Scientist: The target is a carrier domain-containing protein, possibly just one domain of it: MTSTDLAAEIHEYIVATFLDGEDGEDLTHDYDLIASGVIDSLGLVRMVSHIGRLYELPVDDLDFGPDDFRSIAAITAFIGANSRALAA

The starting nanobody, numbered sequentially along its chain: QVQLVESGGGLVQAGGSLRLSCVVSGSVSGNYITGWYRQAPGKQRELVAAILGKSAKIYVDSVKGRFTISKDNAKKTVYLQMNSLKPEDTADYFCNLEPFLSPDGDVWGQGTQVTVSS

A model of the two together, with the target as the first chain:
């Protein structure tokens, strides 16, 4: 899976989950999802759980924080660096 | 089967402190997020604090600087240290180790009541 394909998957997830499928065409990959309120504290917990399961991230072993999930670009980079599923 | 048992709640005056404990029994996968939630009468359950990954912690704005979440993996226990308590913190408090596995499969304990008097 390329980083472009991964970014598209994350974009789809954000639109479907936090924007109810609306206005996804305006969501750029560097848009600040946390400062804008698209992802609040509960949303961050839900997203980390979802992504950790889907991409097999070793969540308990990783030292990360909210900044790693601040934008689609950041999330994509974090998954690409840490995913056991994509390394295969 | 996983069970969650919360304790440490009680009645306390505003400005006081309480330490909540959540004991986890049974087996849990290593891929989970630990969190504390609360529900006031007539309100929906809301996130209070969560541990992300190895060391990162998040808190809702209303408790930042006052509450501290921690865990002790050897004791299978998650803690919430609550300082500078306000009447607005009055609620049933619940812990969860796998908060988003399934909408139909979420398991919550009975919770522990915290009442903060003015």
């Amino acid at each position: 899976m390329t980083s472009t394909d991964l970014a598209a998957e994350i974009h789809e997830y954000i639109v479907a989950t936090f924007l109810d499928g609306e206005d996804g065409e305006d969501l750029t990959h560097d848009y600040d999802l946390i400062a804008s309120g698209v992802i609040d504290s509960l949303g961050l917990v839900r997203m980390v759980s979802h992504i950790g399961r889907l991409y097999e991230l070793p969540v308990d072993d990783l030292d990360f924080g909210p900044d790693d999930f601040r934008s689609i670009a950041a999330i994509t980079a974090f998954i690409g660096a840490n995913s056991r599923a994509l390394a295969a | 089967q996983v069970q969650l048992v919360e304790s440490g709640g009680g009645l306390v005056q505003a400005g006081g402190s309480l330490r909540l404990s959540c004991v986890v029994s049974g087996s849990v996968s290593g891929n989970y997020i630990t969190g504390w939630y609360r529900q006031a009468p007539g309100k929906q359950r809301e996130l209070v604090a969560a541990i992300l990954g190895k060391s990162a912690k998040i808190y809702v704005d209303s408790v930042k600087g006052r509450f501290t979440i921690s865990k002790d993996n050897a004791k299978k226990t998650v803690y919430l240290q609550m300082n500078s308590l306000k009447p607005e913190d009055t609620a049933d408090y619940f812990c969860n180790l796998e908060p988003f596995l399934s909408p139909d499969g979420d398991v919550w304990g009975q919770g522990t009541q915290v009442t903060v008097s003015s």

All structures and effects on binding here are computed, and nothing has been measured.

The first candidate combines Y32G in the nanobody's CDR1 with G53R in CDR2. Y32 grazes the target's D60, and G53 grazes its V59, D60, L62 and F64. Is predicted binding up, down or flat?

Colleague: Down, by a lot, and no reliable pose emerges. Arginine may not fit where glycine lies so close to the target, or the loss of tyrosine may unsettle CDR1. The pair doesn't separate those explanations.

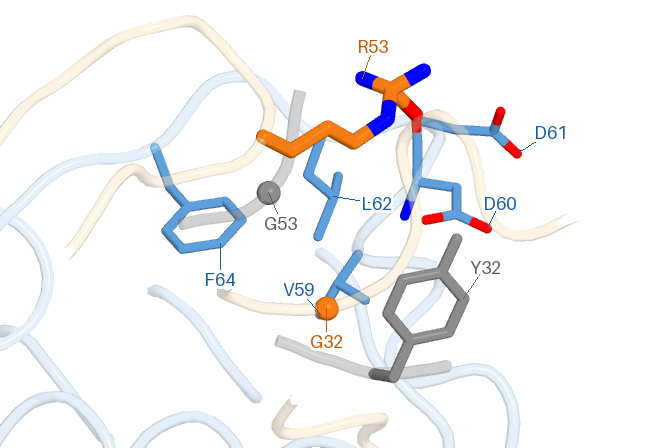
The nanobody's G53R and Y32G near target V59, D60, D61, L62 and F64, with old side chains gray, new ones orange and target residues blue. Dashes in these pictures mark polar contacts in a single prediction; the description keeps to bonds found in a majority of the models.

Scientist: Next is G53T with F100Y. G53 has those same light contacts, while F100, in CDR3, rests against the target's L42, R46 and S49. Is this variant predicted to be the better binder?

Colleague: No, it's predicted to be worse, with an uncertain pose. Threonine adds a branched side chain and tyrosine a hydroxyl, and either could crowd the interface.

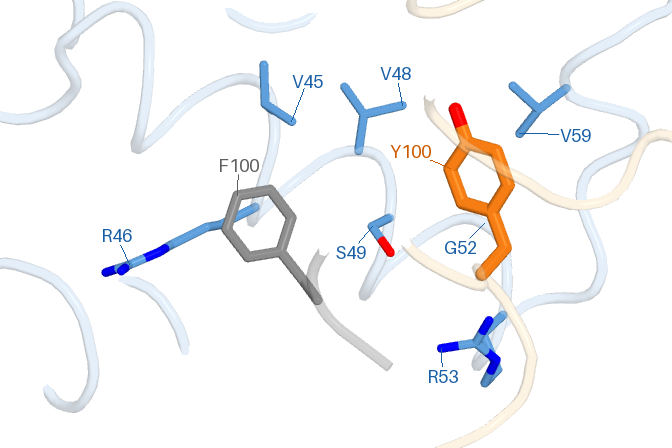
F100Y laid onto the earlier pose, with target V45, R46, V48, S49, G52, R53 and V59.

Scientist: What would you expect from A56L and K57T in CDR2? A56 only brushes the target's F64 and G65, and K57 has no lasting contact.

Colleague: Probably stronger binding, so this becomes the best design so far. L56 packs against target F64, G65 and P66, while T57 makes no steady contact. Elsewhere, the nanobody's E98 gains a salt bridge to target R53, and its L47 loses touch with S41. Leucine plausibly fills hydrophobic space that alanine leaves empty, though the two mutations arrive together.

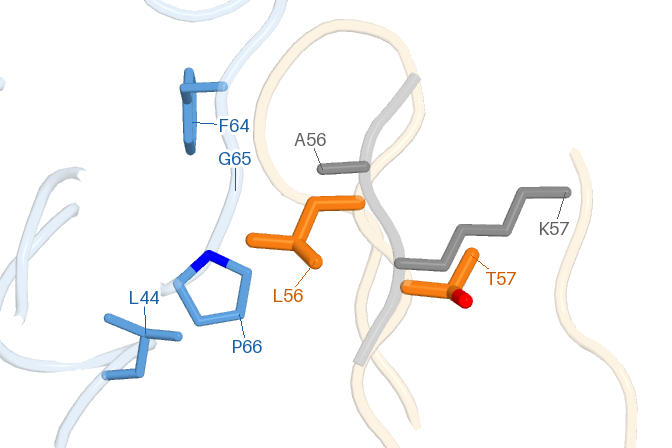
A56L and K57T, with target L44, F64, G65 and P66.

Scientist: Keeping those, take G53P with F100Y. G53 still skims the target's V59, D60, L62 and F64, and F100 now lies against S49, G52, R53 and V59. Is that bad news for binding?

Colleague: Yes, predicted binding suffers badly, and no dependable pose forms. Proline restricts a backbone that glycine leaves flexible, which could distort CDR2, but F100Y may contribute too.

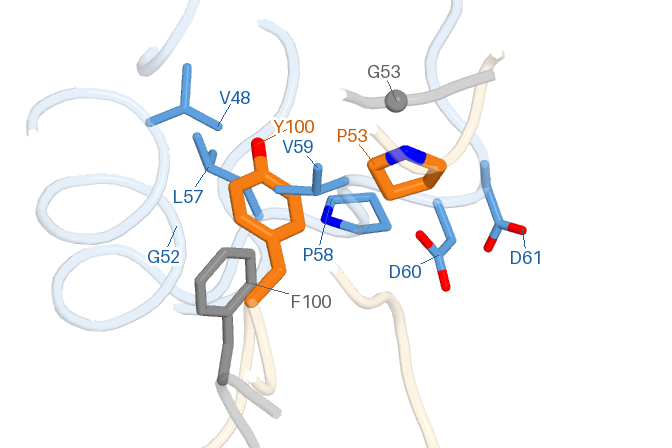
F100Y and G53P laid onto the earlier pose, with target V48, G52, L57, P58, V59, D60 and D61.

Scientist: The nanobody's I58, in CDR2, packs against target S41 and L44. With I58H alone, would it hold on more firmly?

Colleague: Yes, more firmly in the prediction, and we carry it forward. H58 hydrogen-bonds to target S41 and the backbone of L42, and packs against both. The pose shifts too: the nanobody's N31 gains a hydrogen bond to the target's G52 backbone, its I33 trades V48 for V45, and its L52 trades L44 for S49. Histidine probably suits this spot because it offers polar groups as well as a packing surface.

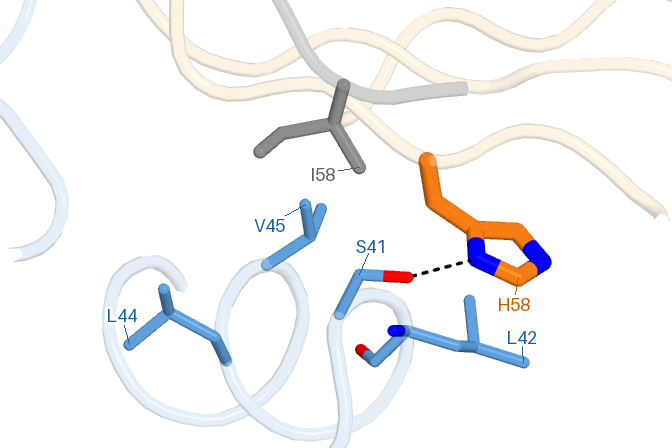
I58H, with target S41, L42, L44 and V45.

Scientist: Now L52V and G53F, both in CDR2. L52 sits against the target's V48 and S49, and G53 brushes V59 and D60. Would it bind better or worse?

Colleague: Much worse, according to the prediction, with no trustworthy pose. Valine may fall short of the surface leucine reaches, and phenylalanine may be too large for the glycine's place.

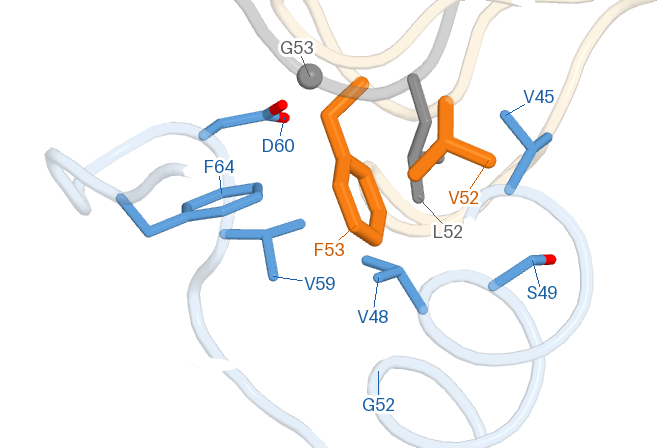
L52V and G53F, with target V45, V48, S49, G52, V59, D60 and F64.

Scientist: Consider H58V with F100D. H58 has its hydrogen bonds and packing at target S41 and L42, while F100 no longer makes steady contact. Up, down or flat?

Colleague: Sharply down, as modelled. V58 only grazes target S41, L44 and V45, although D100 hydrogen-bonds to S49. The pose shifts, and the nanobody's N31 loses its bond to the G52 backbone. Since histidine helps on its own, losing its hydrogen bonds is a likely cause, but F100D can't be cleared.

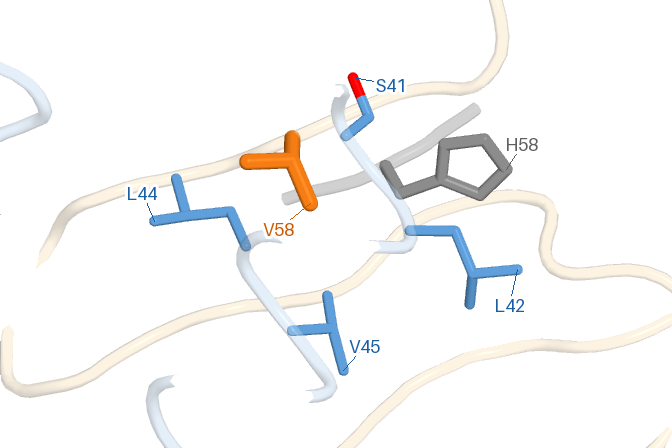
H58V, with target S41, L42, L44 and V45.

Scientist: Next come N31D in CDR1 and L101R in CDR3. N31 hydrogen-bonds to the backbone of target G52 and L57 and packs against G52 and V59. L101 has no stable contact. Is this predicted to bind better?

Colleague: No, it's predicted to be comparable, so neither is kept. D31 just brushes target S49, R53 and V59, and R101 has no stable contact either. Aspartate lacks asparagine's hydrogen-bond donor, but the contacts don't explain why losing those bonds costs so little.

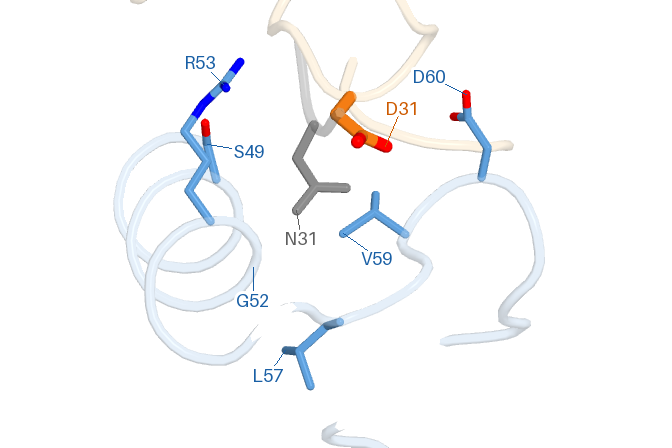
N31D, with target S49, G52, R53, L57, V59 and D60.

Scientist: What do you expect of G30S with N31T? G30, also in CDR1, lightly touches target D60, and N31 has the contacts I just gave.

Colleague: They probably strengthen binding, and both join the best design so far. S30 hydrogen-bonds to the target's V59 backbone and packs against D60. T31 uses its own backbone to bond with target S49 and R53, and packs against G52 and R53. Together they seem to seat CDR1 more closely, though neither can be credited alone.

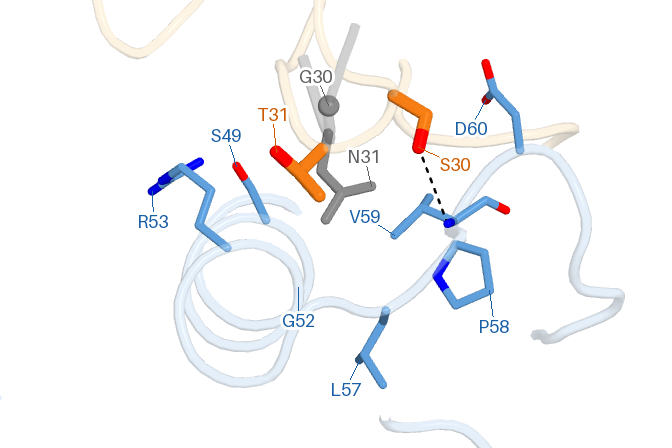
N31T and G30S, with target S49, G52, R53, L57, P58, V59 and D60.

Scientist: In CDR2, K54 now forms a salt bridge with target D63, and L56 nestles among L44, V45, V48, F64 and P66. Are K54A and L56P bad news?

Colleague: Yes, predicted binding falls steeply, and the pose can't be placed with confidence. Alanine can't pair with a charge, while proline has less hydrophobic reach and constrains the loop. Either could account for it.

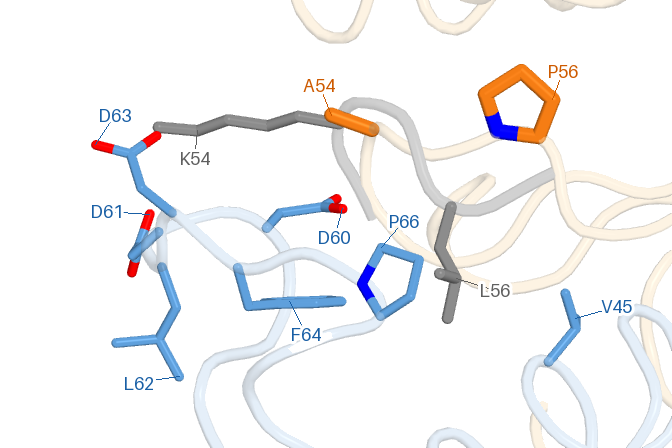
L56P and K54A laid onto the earlier pose, with target V45, D60, D61, L62, D63, F64 and P66.

Scientist: Would S30R with L56F give a firmer hold? S30 bonds to the target's V59 backbone and touches D60, and L56 occupies that hydrophobic patch.

Colleague: No, the computed hold is far weaker. R30 makes no steady contact, despite the acidic D60 nearby. F56 stays on the patch, exchanging target V45 for G65. The nanobody's S55 gains a bond to the F64 backbone, but its K54 loses the salt bridge to D63. Arginine may be too long for serine's place, and the ring may displace CDR2.

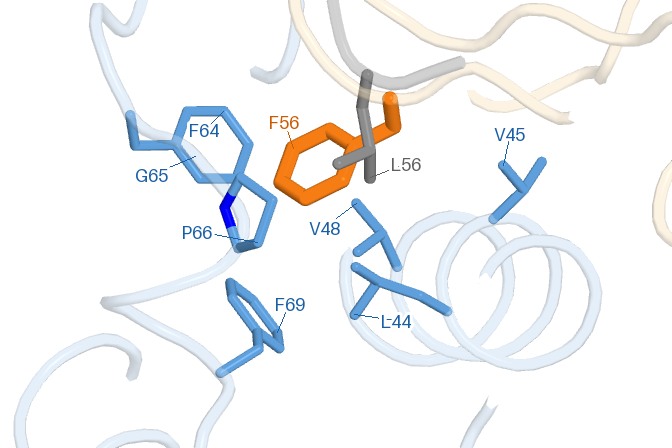
L56F, with target L44, V45, V48, F64, G65, P66 and F69.

Scientist: I33, in CDR1, lies against the target's V45, R46 and S49, and P99, in CDR3, against R53. Better or worse after I33W and P99D?

Colleague: Far worse, the prediction says. W33 merely brushes target S49, and D99 finds no lasting partner, even in R53. The nanobody's S30 loses V59 and D60, and its L52 loses V59, although S55 gains a bond to the F64 backbone. Tryptophan's bulk could push the surfaces apart, or losing proline could loosen CDR3.

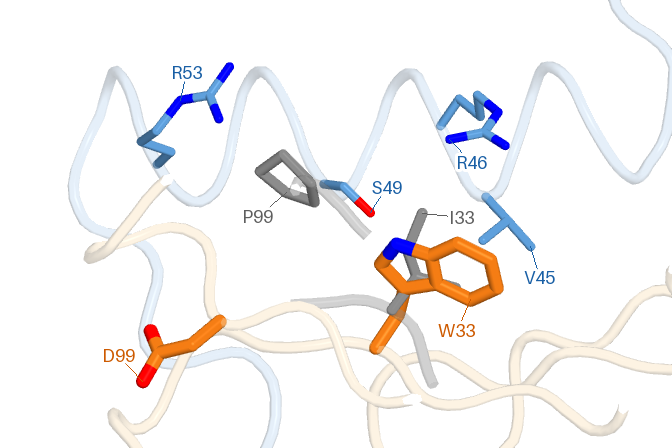
I33W and P99D, with target V45, R46, S49 and R53.

Scientist: Take S30P with T31D. S30 holds target V59 and D60, while T31 bonds through its backbone to S49 and R53 and packs against G52 and R53. Up, down or flat?

Colleague: Down, in the prediction. P30 still touches target D60 but loses the hydrogen bond to V59. D31 keeps the backbone bond to S49 and swaps the one to R53 for a salt bridge, and the nanobody's K54 picks up D61. The new charge pair apparently doesn't make up for the lost bonds or a stiffer loop.

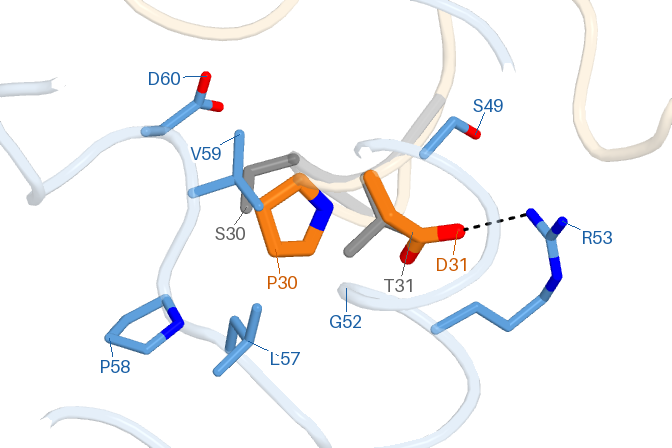
T31D and S30P, with target S49, G52, R53, L57, P58, V59 and D60.

Scientist: E98, in CDR3, now packs against target R46 and forms a salt bridge with it. Is the E98Y variant predicted to be the better binder?

Colleague: No, it's predicted to be worse. Y98 keeps no steady contact. As the only mutation, it suggests that a negative charge opposite R46 is worth more than an aromatic ring.

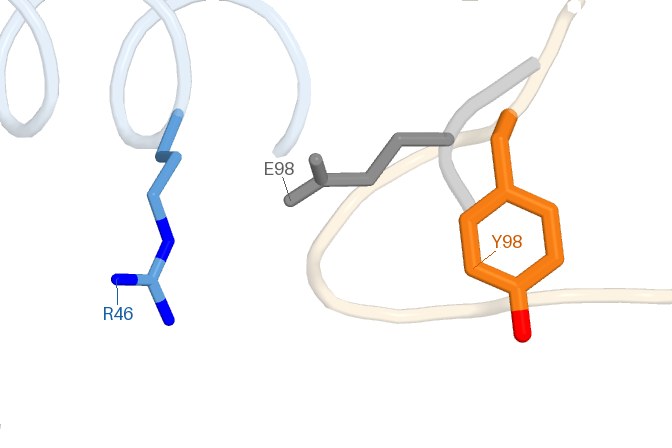
E98Y, with target R46.

Scientist: What would you expect from T31Y alone? T31 has its backbone bonds to target S49 and R53, and its packing against G52 and R53.

Colleague: Probably little change in binding, so threonine stays. Y31 keeps the backbone bond to S49, loses the one to R53, and packs against S49, G52 and R53. The nanobody's S30 adds packing with target V59, and its K54 with D61. Extra packing may offset the lost bond, and a backbone contact can survive a very different side chain.

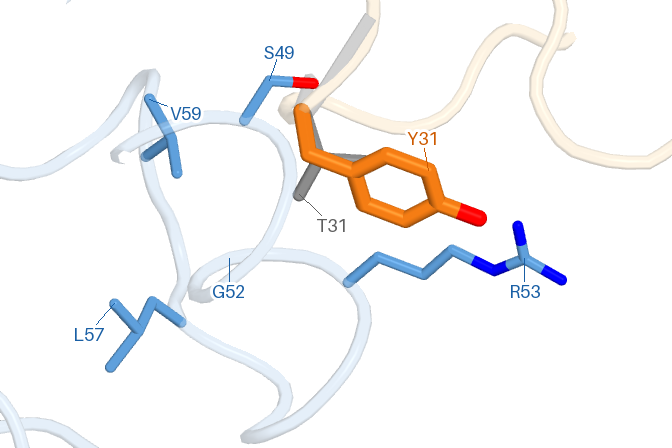
T31Y, with target S49, G52, R53, L57 and V59.

Scientist: Is L56N by itself bad news? L56 sits among the target's L44, V45, V48, F64 and P66.

Colleague: Yes, predicted binding suffers severely, and no credible pose remains. Asparagine is close to leucine in size but polar, so this is good evidence that the patch needs a hydrophobic partner.

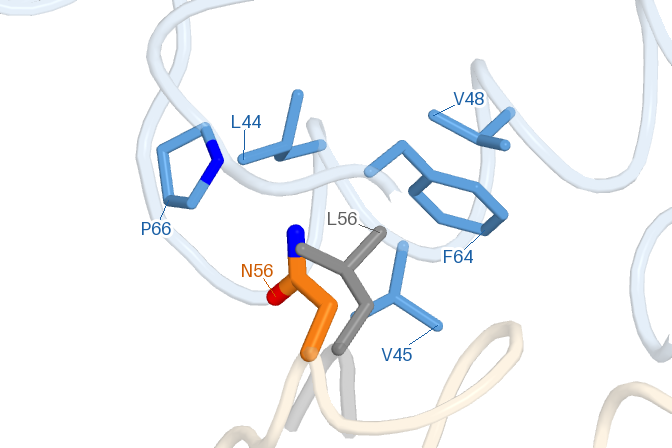
L56N laid onto the earlier pose, with target L44, V45, V48, F64 and P66.

Scientist: L52 now contacts target V48, S49 and V59, and G53 skims V59, D60 and F64. Would L52M with G53P hold more firmly?

Colleague: No, much less firmly as modelled, and the pose is unresolved. Methionine is a fairly mild substitute, so I suspect the proline. Every candidate that replaces G53 fares worse, though each carries a second mutation.

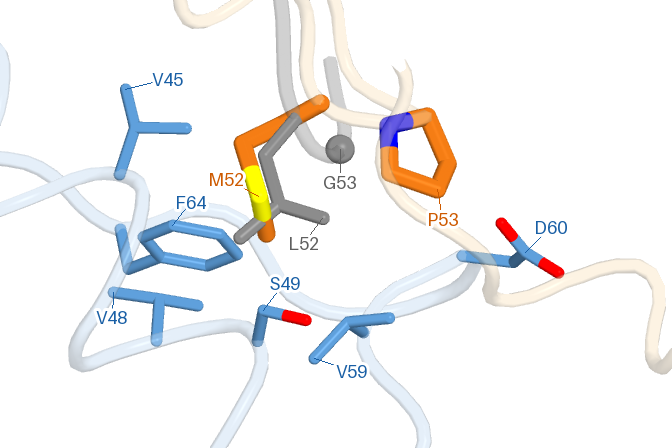
L52M and G53P, with target V45, V48, S49, V59, D60 and F64.

Scientist: And L52Y with L56F? L52 has those same three contacts, and L56 fills the patch around target F64. Better or worse?

Colleague: Predicted to be much worse, without a reliable pose. Two aromatic rings may overfill space that two leucines fit, though their separate effects are unknown.

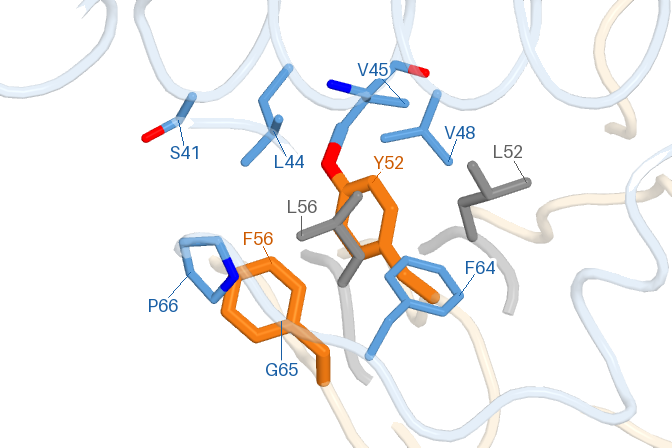
L56F and L52Y, with target S41, L44, V45, V48, F64, G65 and P66.

Scientist: Which design comes out best overall?

Colleague: The one carrying G30S, N31T, A56L, K57T and I58H. It is predicted to bind far better than the start, with a confidently modelled interface: QVQLVESGGGLVQAGGSLRLSCVVSGSVSSTYITGWYRQAPGKQRELVAAILGKSLTHYVDSVKGRFTISKDNAKKTVYLQMNSLKPEDTADYFCNLEPFLSPDGDVWGQGTQVTVSS

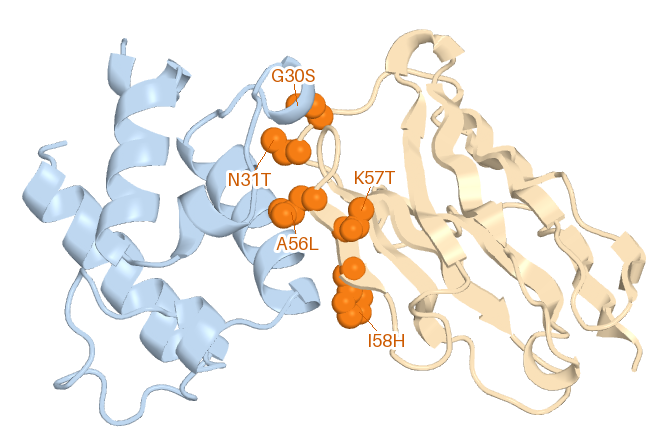
The final complex, with the target pale blue, the nanobody pale orange and side chains that differ from the start as orange spheres.

Scientist: So what does this target want from a binder?

Colleague: The predictions favor leucine at nanobody position 56, in the hydrophobic patch of target L44, V45, V48, F64 and P66. Alongside it, the nanobody's I33 and L52 supply aliphatic packing around target V45, V48, S49 and V59, and its framework L47 touches L42. Position 58 favors histidine, which both packs and hydrogen-bonds at target S41 and L42. In CDR1, a small polar serine at 30 reaches the target's V59 backbone, while 31 is more tolerant, accepting threonine or tyrosine.

Complementary charges complete the interface: nanobody E98 with target R46, K54 with D63, and framework K71 with D60. The nanobody's P99 also rests against target R53.

The predictions argue against a polar residue at 56 or giving up the acid at 98. Less certainly, because the evidence comes from paired mutations, they disfavor replacing G53, putting aromatic bulk at 33, 52 or 56, introducing proline into these loops, and adding a charge merely because an opposite one lies nearby.